The target is a DUF4279 domain-containing protein.

Target sequence: MSDVYELTIAVDLRDEISDAELAELSWHLGIGPRPDRLTIVTAFPVVVLDDSDMPVIEDDPRPLLAGRGAAWRVGGVLCSALASRADLPRKGWSLMSRQEMHPDDFDEVGELLRWLAARAHATHVREDGAVGVGFLRFHEAEIPEALRVESGQVRWPA

Starting minibinder sequence: SDEDYDKFALMFMSVLDLIPKITKEEFKEYIKKLQKEAEEYADFGVFKIALKLLEERFKEKHK

In silico complex, binder last:
């Protein structure tokens, strides 16, 4: 039995994103290959046992927003999209994603959310000063709750 | 505004939940409502790609 969450990300990013960062973001979204070097979420620690049954930390990079098709528990469909606004006055990128998230992914998704919030267009700054980047819903809950980043920290719903 | 973002995002999530269950005519009505909202509250570029994404997912699911 696993706790599963609906993660919805909706953010307008400024045009201050390098080609390398864009490639890495595209990998997370499942629309591009993994780049040689990771700079957005740089560590995916997992604890494994070595040959002597001693805990050691290994690195297990994985795309965080690449789910597609029918959702398992949260209903509906999983998807991601990234679109350029290069030909518009407010240049940058628009990102939408809907994913199923397991609690094991909270730390890595949190790093990604902080990165997105730091590059979010000013329209995402809410009245309380936090940056709104999406919504999170426990699969058994009816109402999703806003995801906000404040002072470099994700305010996870209770 | 914060209310515009939240309202649109919640409608987007609701339509995504309904894609496996609704008819083409029902989907068109939801998209029309979302387009109207996006025009009135145009602070967010994500509203435009949300509509495209919903259409692509509906086509894929109902292929």

Every structure and every effect on binding described here comes from computation, not from experiment.

## Variant 1

Should editing the binder's valine 46 to glutamate and isoleucine 49 to tyrosine count as a gain in binding? No, a large loss is predicted.

In the starting design, our first baseline, these helix 3 residues rest on target strands: Val46 on Ala10 and Val11, Ile49 on Ala81 and Ala83, and both on Ser94 and Met96. The variant cannot be placed reliably on the target. A charge and a bulky ring probably suit this close, largely nonpolar surface poorly.

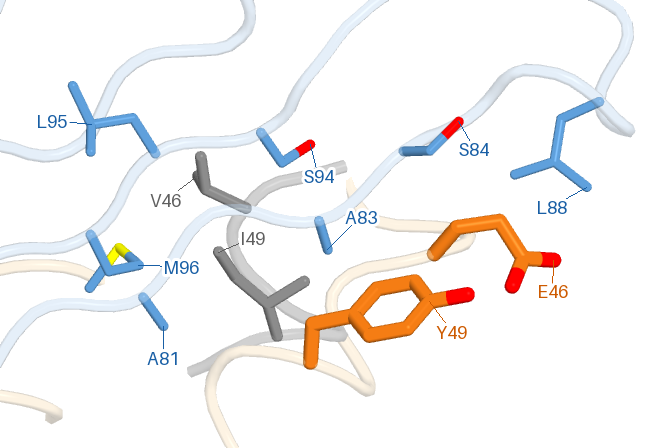
Valine 46 to glutamate and isoleucine 49 to tyrosine, laid onto the earlier pose near Ala81, Ala83, Ser94 and Met96, with old side chains gray, new ones orange and target residues blue. Dashes in these pictures mark polar contacts in a single prediction; the description keeps to bonds found in a majority of the models.

## Variant 2

What is the predicted effect of alanine 9 to methionine with leucine 16 to phenylalanine? Strongly positive.

Both sit in helix 1. Met9 keeps alanine's contact with the target's Phe135 and also reaches Ala10, while Phe16 lies against the target's Cys79 and Arg98, as leucine did. The larger side chains may fill the interface better, although the binder's Tyr5 loses much of its contact. Both edits enter the baseline.

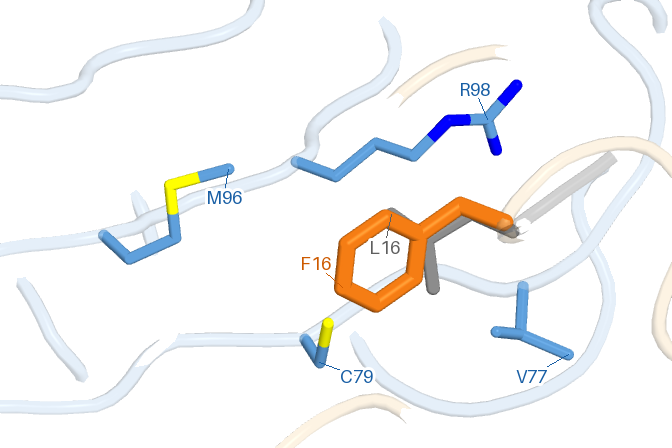
Leucine 16 to phenylalanine, beside the target's Val77, Cys79, Met96 and Arg98.

## Variant 3

Do proline 20 to leucine, aspartate 43 to histidine, leucine 53 to phenylalanine and arginine 57 to asparagine improve binding? No, predicted binding is far worse.

Leu20 and His43, both in loops, add contacts, but helix 3 gives some up. Phe53 reaches the target's Val77 while leaving Ser80, Ala81 and Met96, and the shorter Asn57 loses Cys79. Poorer seating of this helix may outweigh the additions.

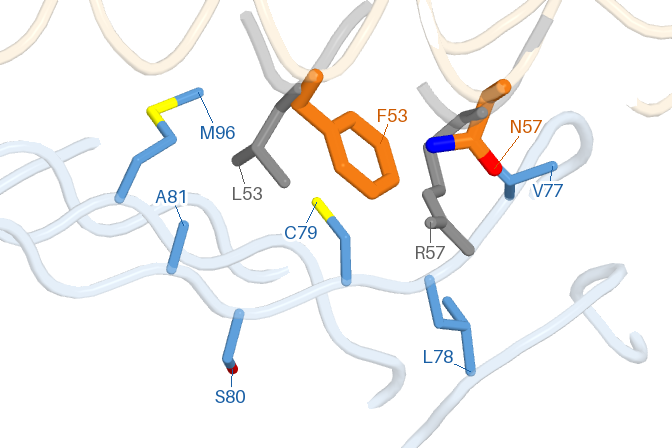
Leucine 53 to phenylalanine and arginine 57 to asparagine, near the target's Val77, Cys79, Ala81 and Met96.

## Variant 4

Is it worth changing aspartate 2 to glutamate, aspartate 6 to glutamate, methionine 9 to leucine and alanine 50 to proline? Probably not, as binding is predicted to fall sharply.

In the baseline, both aspartates form salt bridges with the target's Arg126, Met9 touches Ala10 and Phe135, and Ala50 meets Met96. No dependable pose emerges for the variant. Pro50 is a natural suspect because proline interrupts a helix's backbone hydrogen bonds, but it is not tested alone.

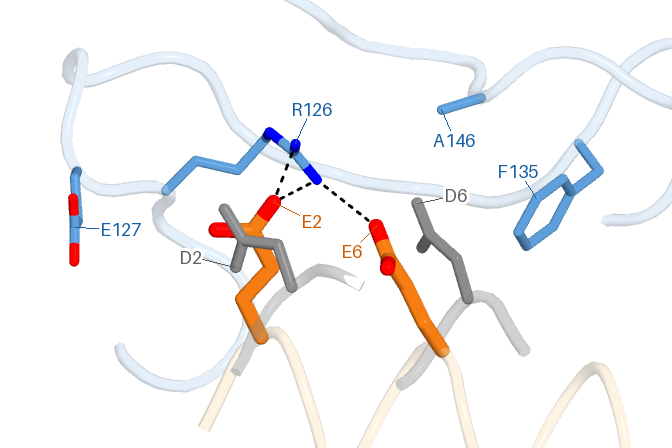
Aspartate 2 to glutamate and aspartate 6 to glutamate, near the target's Arg126, Glu127 and Phe135.

## Variant 5

Could glutamate 3 to lysine, lysine 7 to aspartate, aspartate 17 to serine and aspartate 43 to glutamine boost affinity? No, predicted binding stays about level.

Positions 3 and 7 have no lasting contact with the target under either charge. Ser17 replaces a salt bridge to the target's Arg98 with a hydrogen bond, and Gln43 adds a backbone hydrogen bond to Arg90 and contact with Thr123. The salt bridge seems replaceable here.

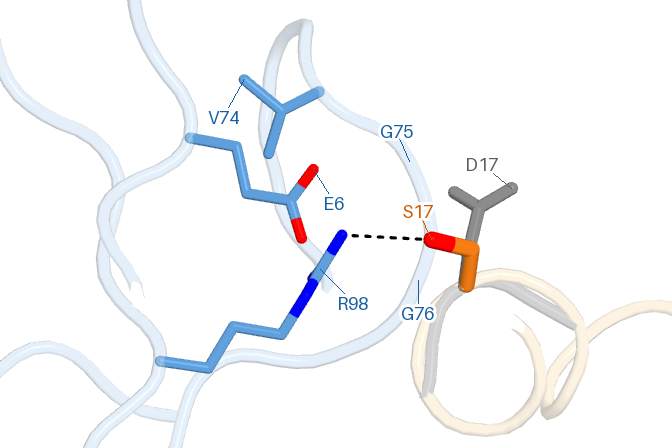
Aspartate 17 to serine, near the target's Glu6, Gly76 and Arg98.

## Variant 6

Do methionine 13 to isoleucine, aspartate 17 to serine, isoleucine 49 to leucine and alanine 50 to phenylalanine make a gain-of-binding variant? No, it is predicted to lose binding.

Ile13 keeps the target's Thr8 and Phe135 but misses Pro144, and Ser17 again hydrogen-bonds to Arg98. Leu49 exchanges the target's Leu82 for Leu95 and Met96, while Phe50 adds bulk against Met96 without finding new partners. Shorter reach at 13 or crowding at 50 could be responsible.

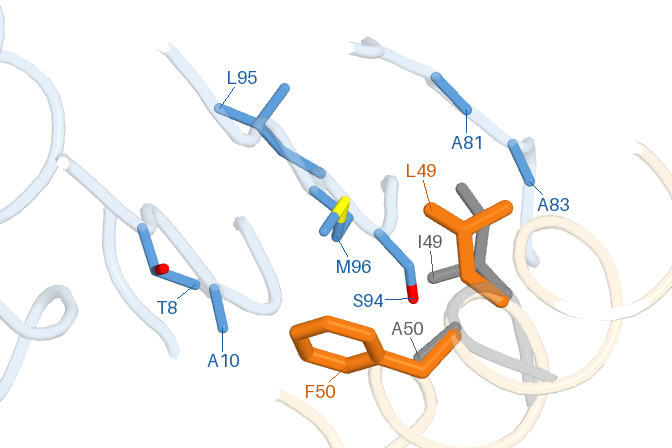
Isoleucine 49 to leucine and alanine 50 to phenylalanine, near the target's Ala81, Ser94, Leu95 and Met96.

## Variant 7

What is the predicted effect of tyrosine 5 to phenylalanine, aspartate 17 to leucine, proline 20 to threonine and isoleucine 49 to threonine? Negative.

Thr49, smaller and more polar, touches the target's Ala81 and Met96 but loses Leu82, Ala83 and Ser94. Leu17 trades the Arg98 salt bridge for contact with Gly75, and Thr20 leaves Gly76. Position 5 makes little contact either way. Thinner packing and the lost polar link plausibly both matter.

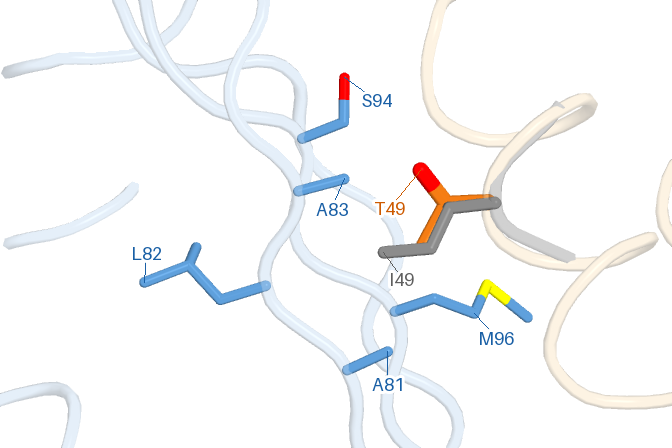
Isoleucine 49 to threonine, near the target's Ala81, Leu82, Ala83, Ser94 and Met96.

## Variant 8

Does binding improve with methionine 9 to leucine, leucine 10 to tyrosine, proline 20 to glutamate and valine 46 to isoleucine? No, it is predicted to be much worse.

Leu9 keeps methionine's partners, but Tyr10 loses the target's Phe135 and Glu20 loses Gly76. Ile46 retains its backbone hydrogen bond to the target's Asp12 but no longer packs against it. These scattered losses may add up, though none is isolated as the cause.

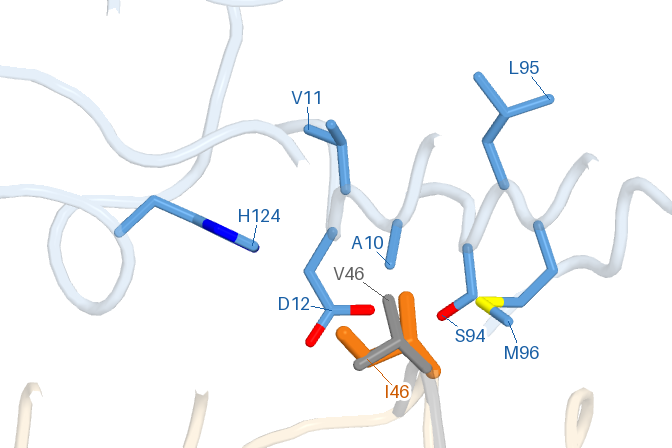
Valine 46 to isoleucine, near the target's Ala10, Val11 and Asp12.

## Variant 9

How about aspartate 2 to asparagine, phenylalanine 16 to isoleucine, isoleucine 49 to leucine and arginine 57 to glutamate: are they worth it? Probably, yes, since a gain in binding is predicted.

Leu49 keeps isoleucine's partners and adds the target's Leu95 and Met96. Asn2 gives up the Arg126 salt bridge but avoids repulsion from Glu127, and hydrogen-bonds to the backbone of Val125. Ile16 exchanges the target's Cys79 for Val77, Glu57 touches both as arginine did, and the binder's Tyr5 regains its contacts.

Broader packing at 49 may help, although Leu49 was also in the losing variant 6. All four edits join the baseline.

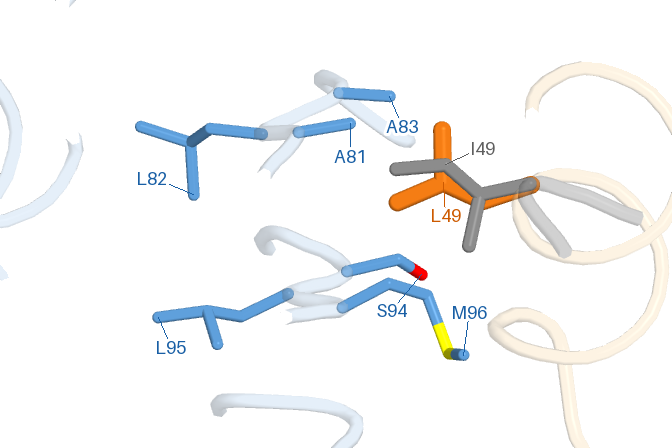
Isoleucine 49 to leucine, against the target's Ala81, Leu82, Ala83, Ser94, Leu95 and Met96.

## Variant 10

Could tyrosine 5 to threonine with lysine 61 to arginine strengthen binding? No, it is expected to stay much the same.

Tyr5 hydrogen-bonds to the target's backbone at Ala10 and Gly134 and leans on His124 and Phe135, whereas Thr5 makes no lasting contact. Position 61 only grazes the target's Ala70 with either residue. The contacts do not explain this tolerance, a reminder that a well-connected residue may be dispensable.

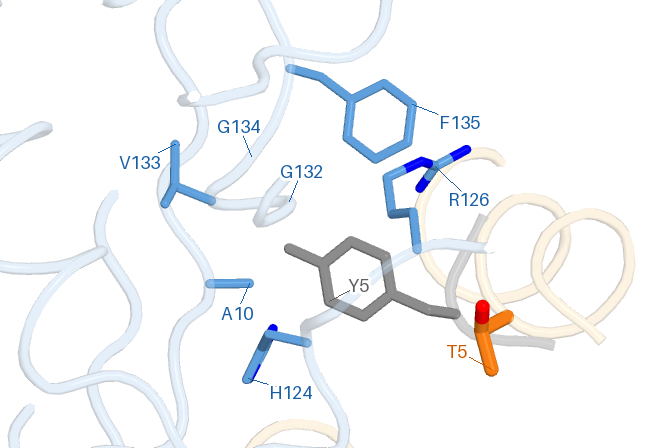
Tyrosine 5 to threonine, near the target's Ala10, His124, Gly134 and Phe135.

## Variant 11

Should alanine 50 to leucine with glutamate 57 to leucine be considered a gain in binding? No, the prediction is a loss.

Leu50 touches only the target's Met96, as alanine did, while the binder's Phe12 loses its contact with that methionine. Leu57 keeps the target's Val77 but loses Cys79, as Asn57 did earlier. Arginine and glutamate both reach Cys79, so length may matter more than greasiness at 57.

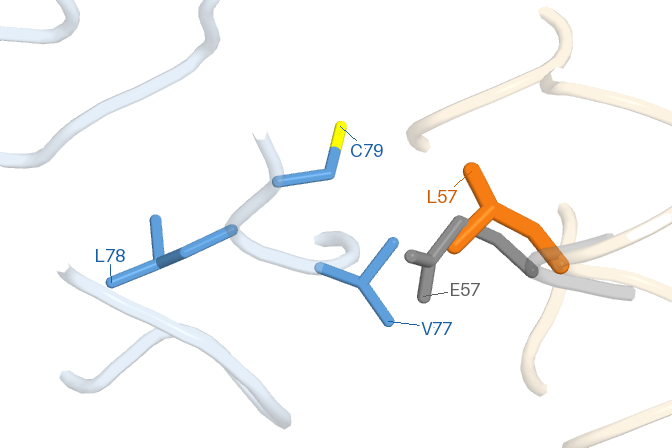
Glutamate 57 to leucine, beside the target's Val77, Leu78 and Cys79.

## Variant 12

What is the predicted effect of phenylalanine 44 to asparagine, leucine 49 to alanine, alanine 50 to histidine and leucine 53 to tryptophan? Strongly negative.

The binder shifts on the target. Asn44 lets go of the target's Thr123 and His124, and Ala49 exchanges leucine's broad patch for Arg85 alone. His50 adds the target's Ser94, while Trp53 loses Cys79. Shrinking one helix 3 side chain while enlarging its neighbours probably spoils the fit to the strands.

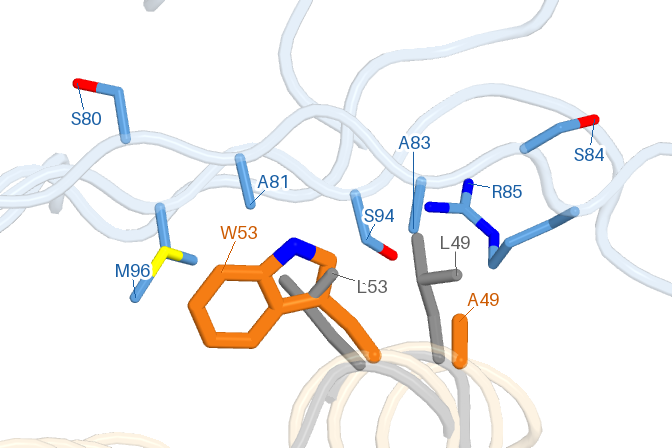
Leucine 49 to alanine and leucine 53 to tryptophan, with the old binder laid onto the new pose near the target's Ala81, Arg85, Ser94 and Met96.

## Variant 13

Do phenylalanine 44 to histidine and alanine 50 to methionine improve binding? No, they are predicted to weaken it.

Phe44, in the loop before helix 3, rests on the target's Thr123 and His124, whereas the smaller, more polar His44 only skims the surface. Met50 adds the target's Ala10, but the binder's Val46 loses Met96 and its Leu53 loses Cys79. Losing the phenyl ring's packing is a plausible cost.

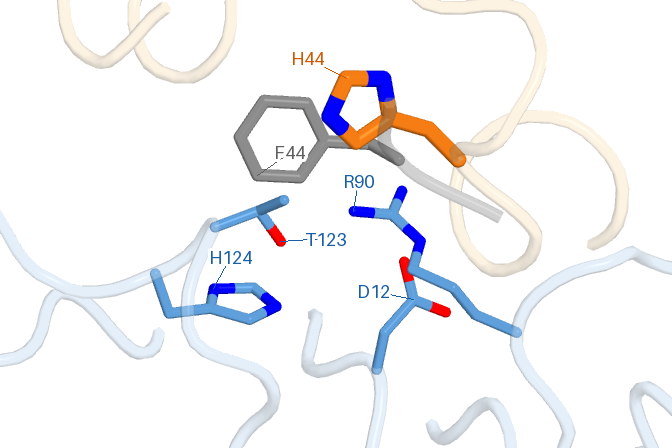
Phenylalanine 44 to histidine, near the target's Asp12, Arg90, Thr123 and His124.

## Variant 14

Is asparagine 2 to aspartate with leucine 10 to arginine worth making? Not for binding, where little change is expected.

Asp2 stays against the target's Arg126 and moves its hydrogen bond from the backbone of Val125 to that of Glu127, whose like charge lies close. Arg10 still packs on the target's Phe135, presumably with its hydrocarbon stem, and hydrogen-bonds to the backbone of Pro144. Both look like even trades.

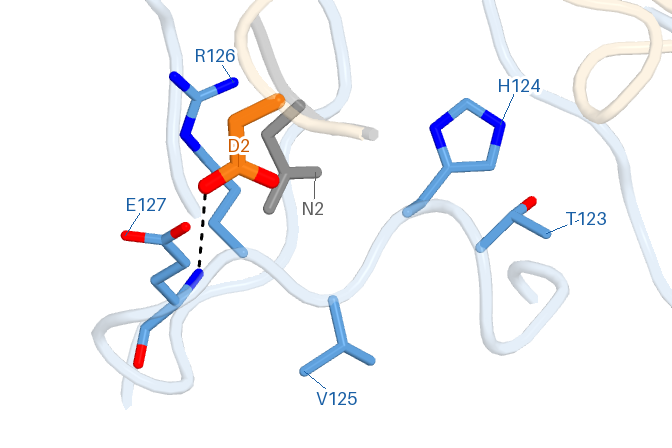
Asparagine 2 to aspartate, near the target's Val125, Arg126 and Glu127.

## Variant 15

Could isoleucine 16 to phenylalanine with alanine 50 to methionine raise affinity? No, predicted binding holds roughly steady.

Phe16 packs against the target's Cys79, Met96 and Arg98 and forms a backbone hydrogen bond with Val77, but the binder's Tyr5 loses its hold on Ala10. Met50 touches only the target's Met96. Since methionine is tolerated here, His44 becomes the likelier cause of the loss in variant 13.

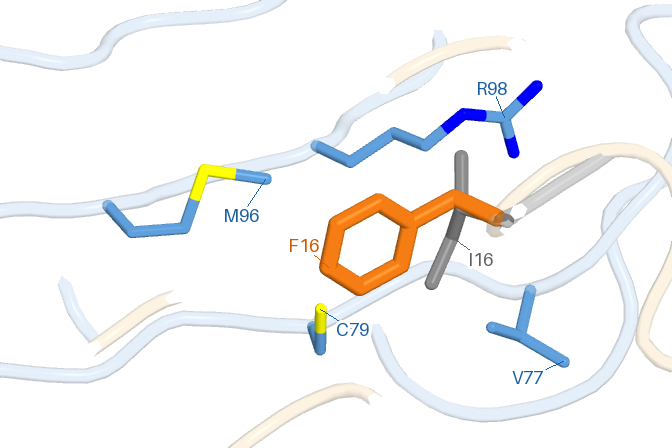
Isoleucine 16 to phenylalanine, beside the target's Val77, Cys79, Met96 and Arg98.

## Variant 16

Do asparagine 2 to aspartate, methionine 13 to isoleucine, aspartate 43 to glutamate and valine 46 to leucine add up to a gain? No, a loss of binding is predicted.

Glu43 gives up both the salt bridge and the backbone hydrogen bond to the target's Arg90, touching Pro89 instead. Leu46 loses the target's Ser94 and the backbone hydrogen bond to Asp12. Ile13 keeps methionine's partners this time, and Asp2 behaves as in variant 14, so suspicion falls mainly on 43 and 46.

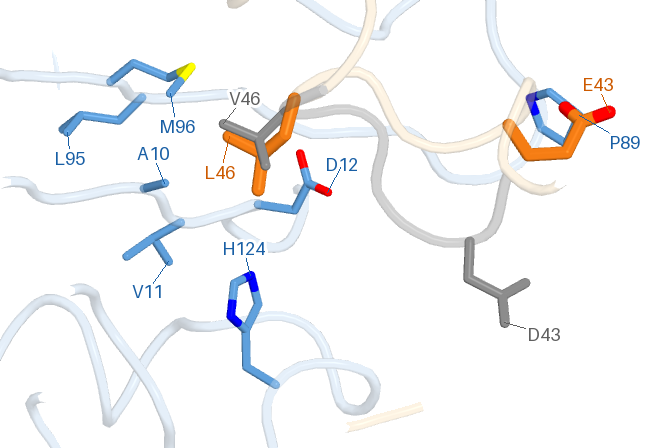
Valine 46 to leucine and aspartate 43 to glutamate, near the target's Ala10, Asp12, Pro89 and Met96.

## Variant 17

What do the predictions make of tyrosine 5 to phenylalanine, proline 20 to asparagine, alanine 50 to valine and leucine 53 to histidine? The effect is sharply negative.

His53 leaves the target's Cys79 and Ala81 for Met96, which Val50 also touches, and Asn20 merely brushes Gly76. Phe5 keeps tyrosine's packing but has no hydroxyl for hydrogen bonding. Thr5 lost those bonds without evident cost, so a polar ring at 53 seems a likelier problem.

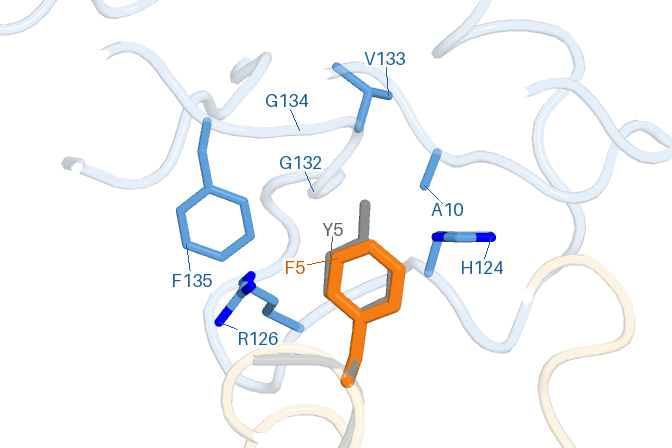
Tyrosine 5 to phenylalanine, near the target's Ala10, His124, Gly134 and Phe135.

## Variant 18

Do asparagine 2 to aspartate and isoleucine 16 to phenylalanine improve binding? No, the prediction is roughly neutral.

Asp2 again hydrogen-bonds to the backbone of the target's Glu127, and Phe16 picks up Cys79 while the binder's Tyr5 loses Ala10 and His124. These edits undo half of variant 9, which suggests that its gain comes from Leu49, Glu57 or the two together.

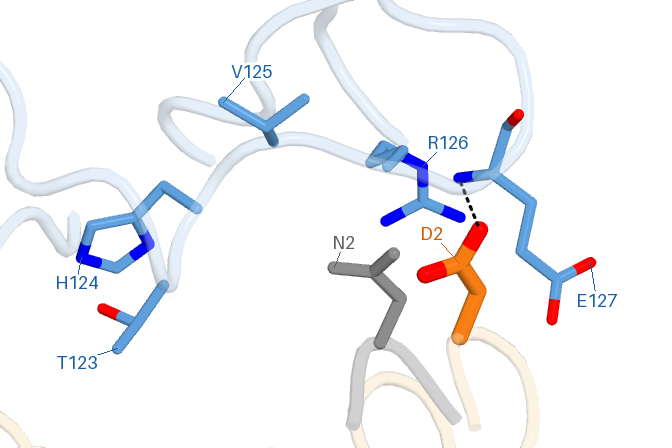
Asparagine 2 to aspartate, beside the target's Val125, Arg126 and Glu127.

## Variant 19

Are methionine 13 to aspartate, aspartate 17 to serine, isoleucine 19 to valine and aspartate 43 to leucine worth making? Probably not, since predicted binding drops steeply.

Asp13 loses methionine's packing on the target's Thr8, Phe135 and Pro144 and puts a negative charge near Glu6. Val19 falls short of the target's Val77. Ser17 and Leu43 keep hydrogen bonds to Arg98 and Arg90, respectively, but lose the salt bridges. Variant 5 managed without either bridge, so Asp13 is the leading suspect.

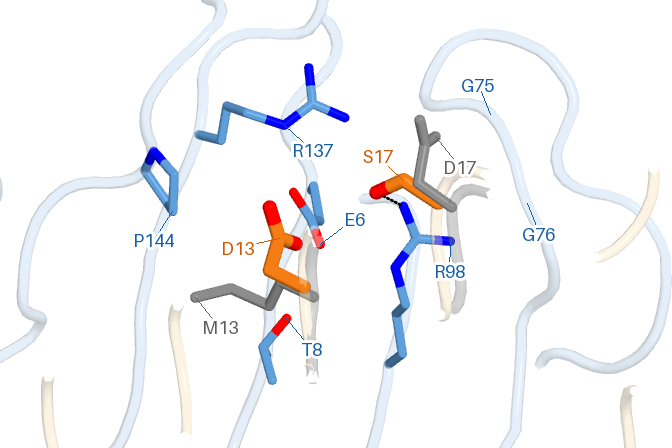
Aspartate 17 to serine and methionine 13 to aspartate, near the target's Glu6, Thr8, Arg98 and Pro144.

## What the target wants

The best design is variant 9, which has a confidently modelled interface and is predicted to bind far better than the start. It carries aspartate 2 to asparagine, alanine 9 to methionine, leucine 16 to isoleucine, isoleucine 49 to leucine and arginine 57 to glutamate.

Final sequence: SNEDYDKFMLMFMSVIDLIPKITKEEFKEYIKKLQKEAEEYADFGVFKLALKLLEEEFKEKHK

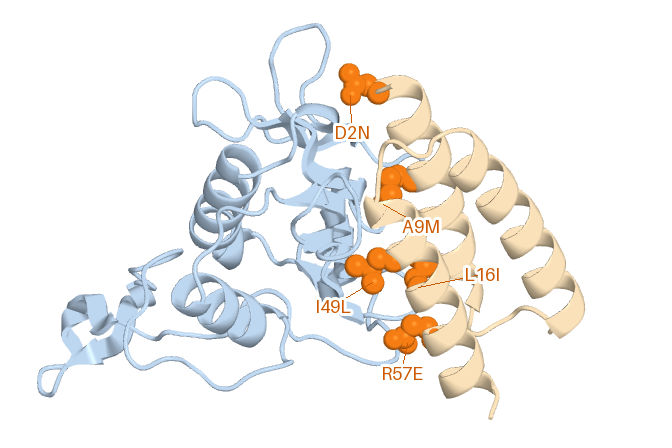
The final complex, with the target pale blue, the binder pale orange and side chains that differ from the start as orange spheres.

The predictions favor two helices laying well-fitted nonpolar side chains on the target's strands, though most positions were tested only in combination. On helix 1, they favor methionines at 9 and 13 against the target's Phe135, and isoleucine or phenylalanine at 16 beside Arg98. On helix 3, they favor Val46 by the target's Ala10 and Asp12, Leu49 across Ala81, Ala83, Ser94 and Met96, Leu53 on Cys79 and Ala81, and a side chain at 57 long enough to reach Cys79. Alanine suffices at 50. In the loops, they favor keeping Pro20 on the target's Gly76 and Phe44 on Thr123 and His124.

The binder's positions 2, 3, 5, 7, 10 and 61 each accept a substitution with little predicted effect, and at 17 and 43 a hydrogen bond to the target's nearby arginine can apparently do instead of a salt bridge. The predictions argue against charge at 13 or 46, larger side chains at 46, small ones at 49, rings at 53, polar replacements for Phe44 and proline within helix 3.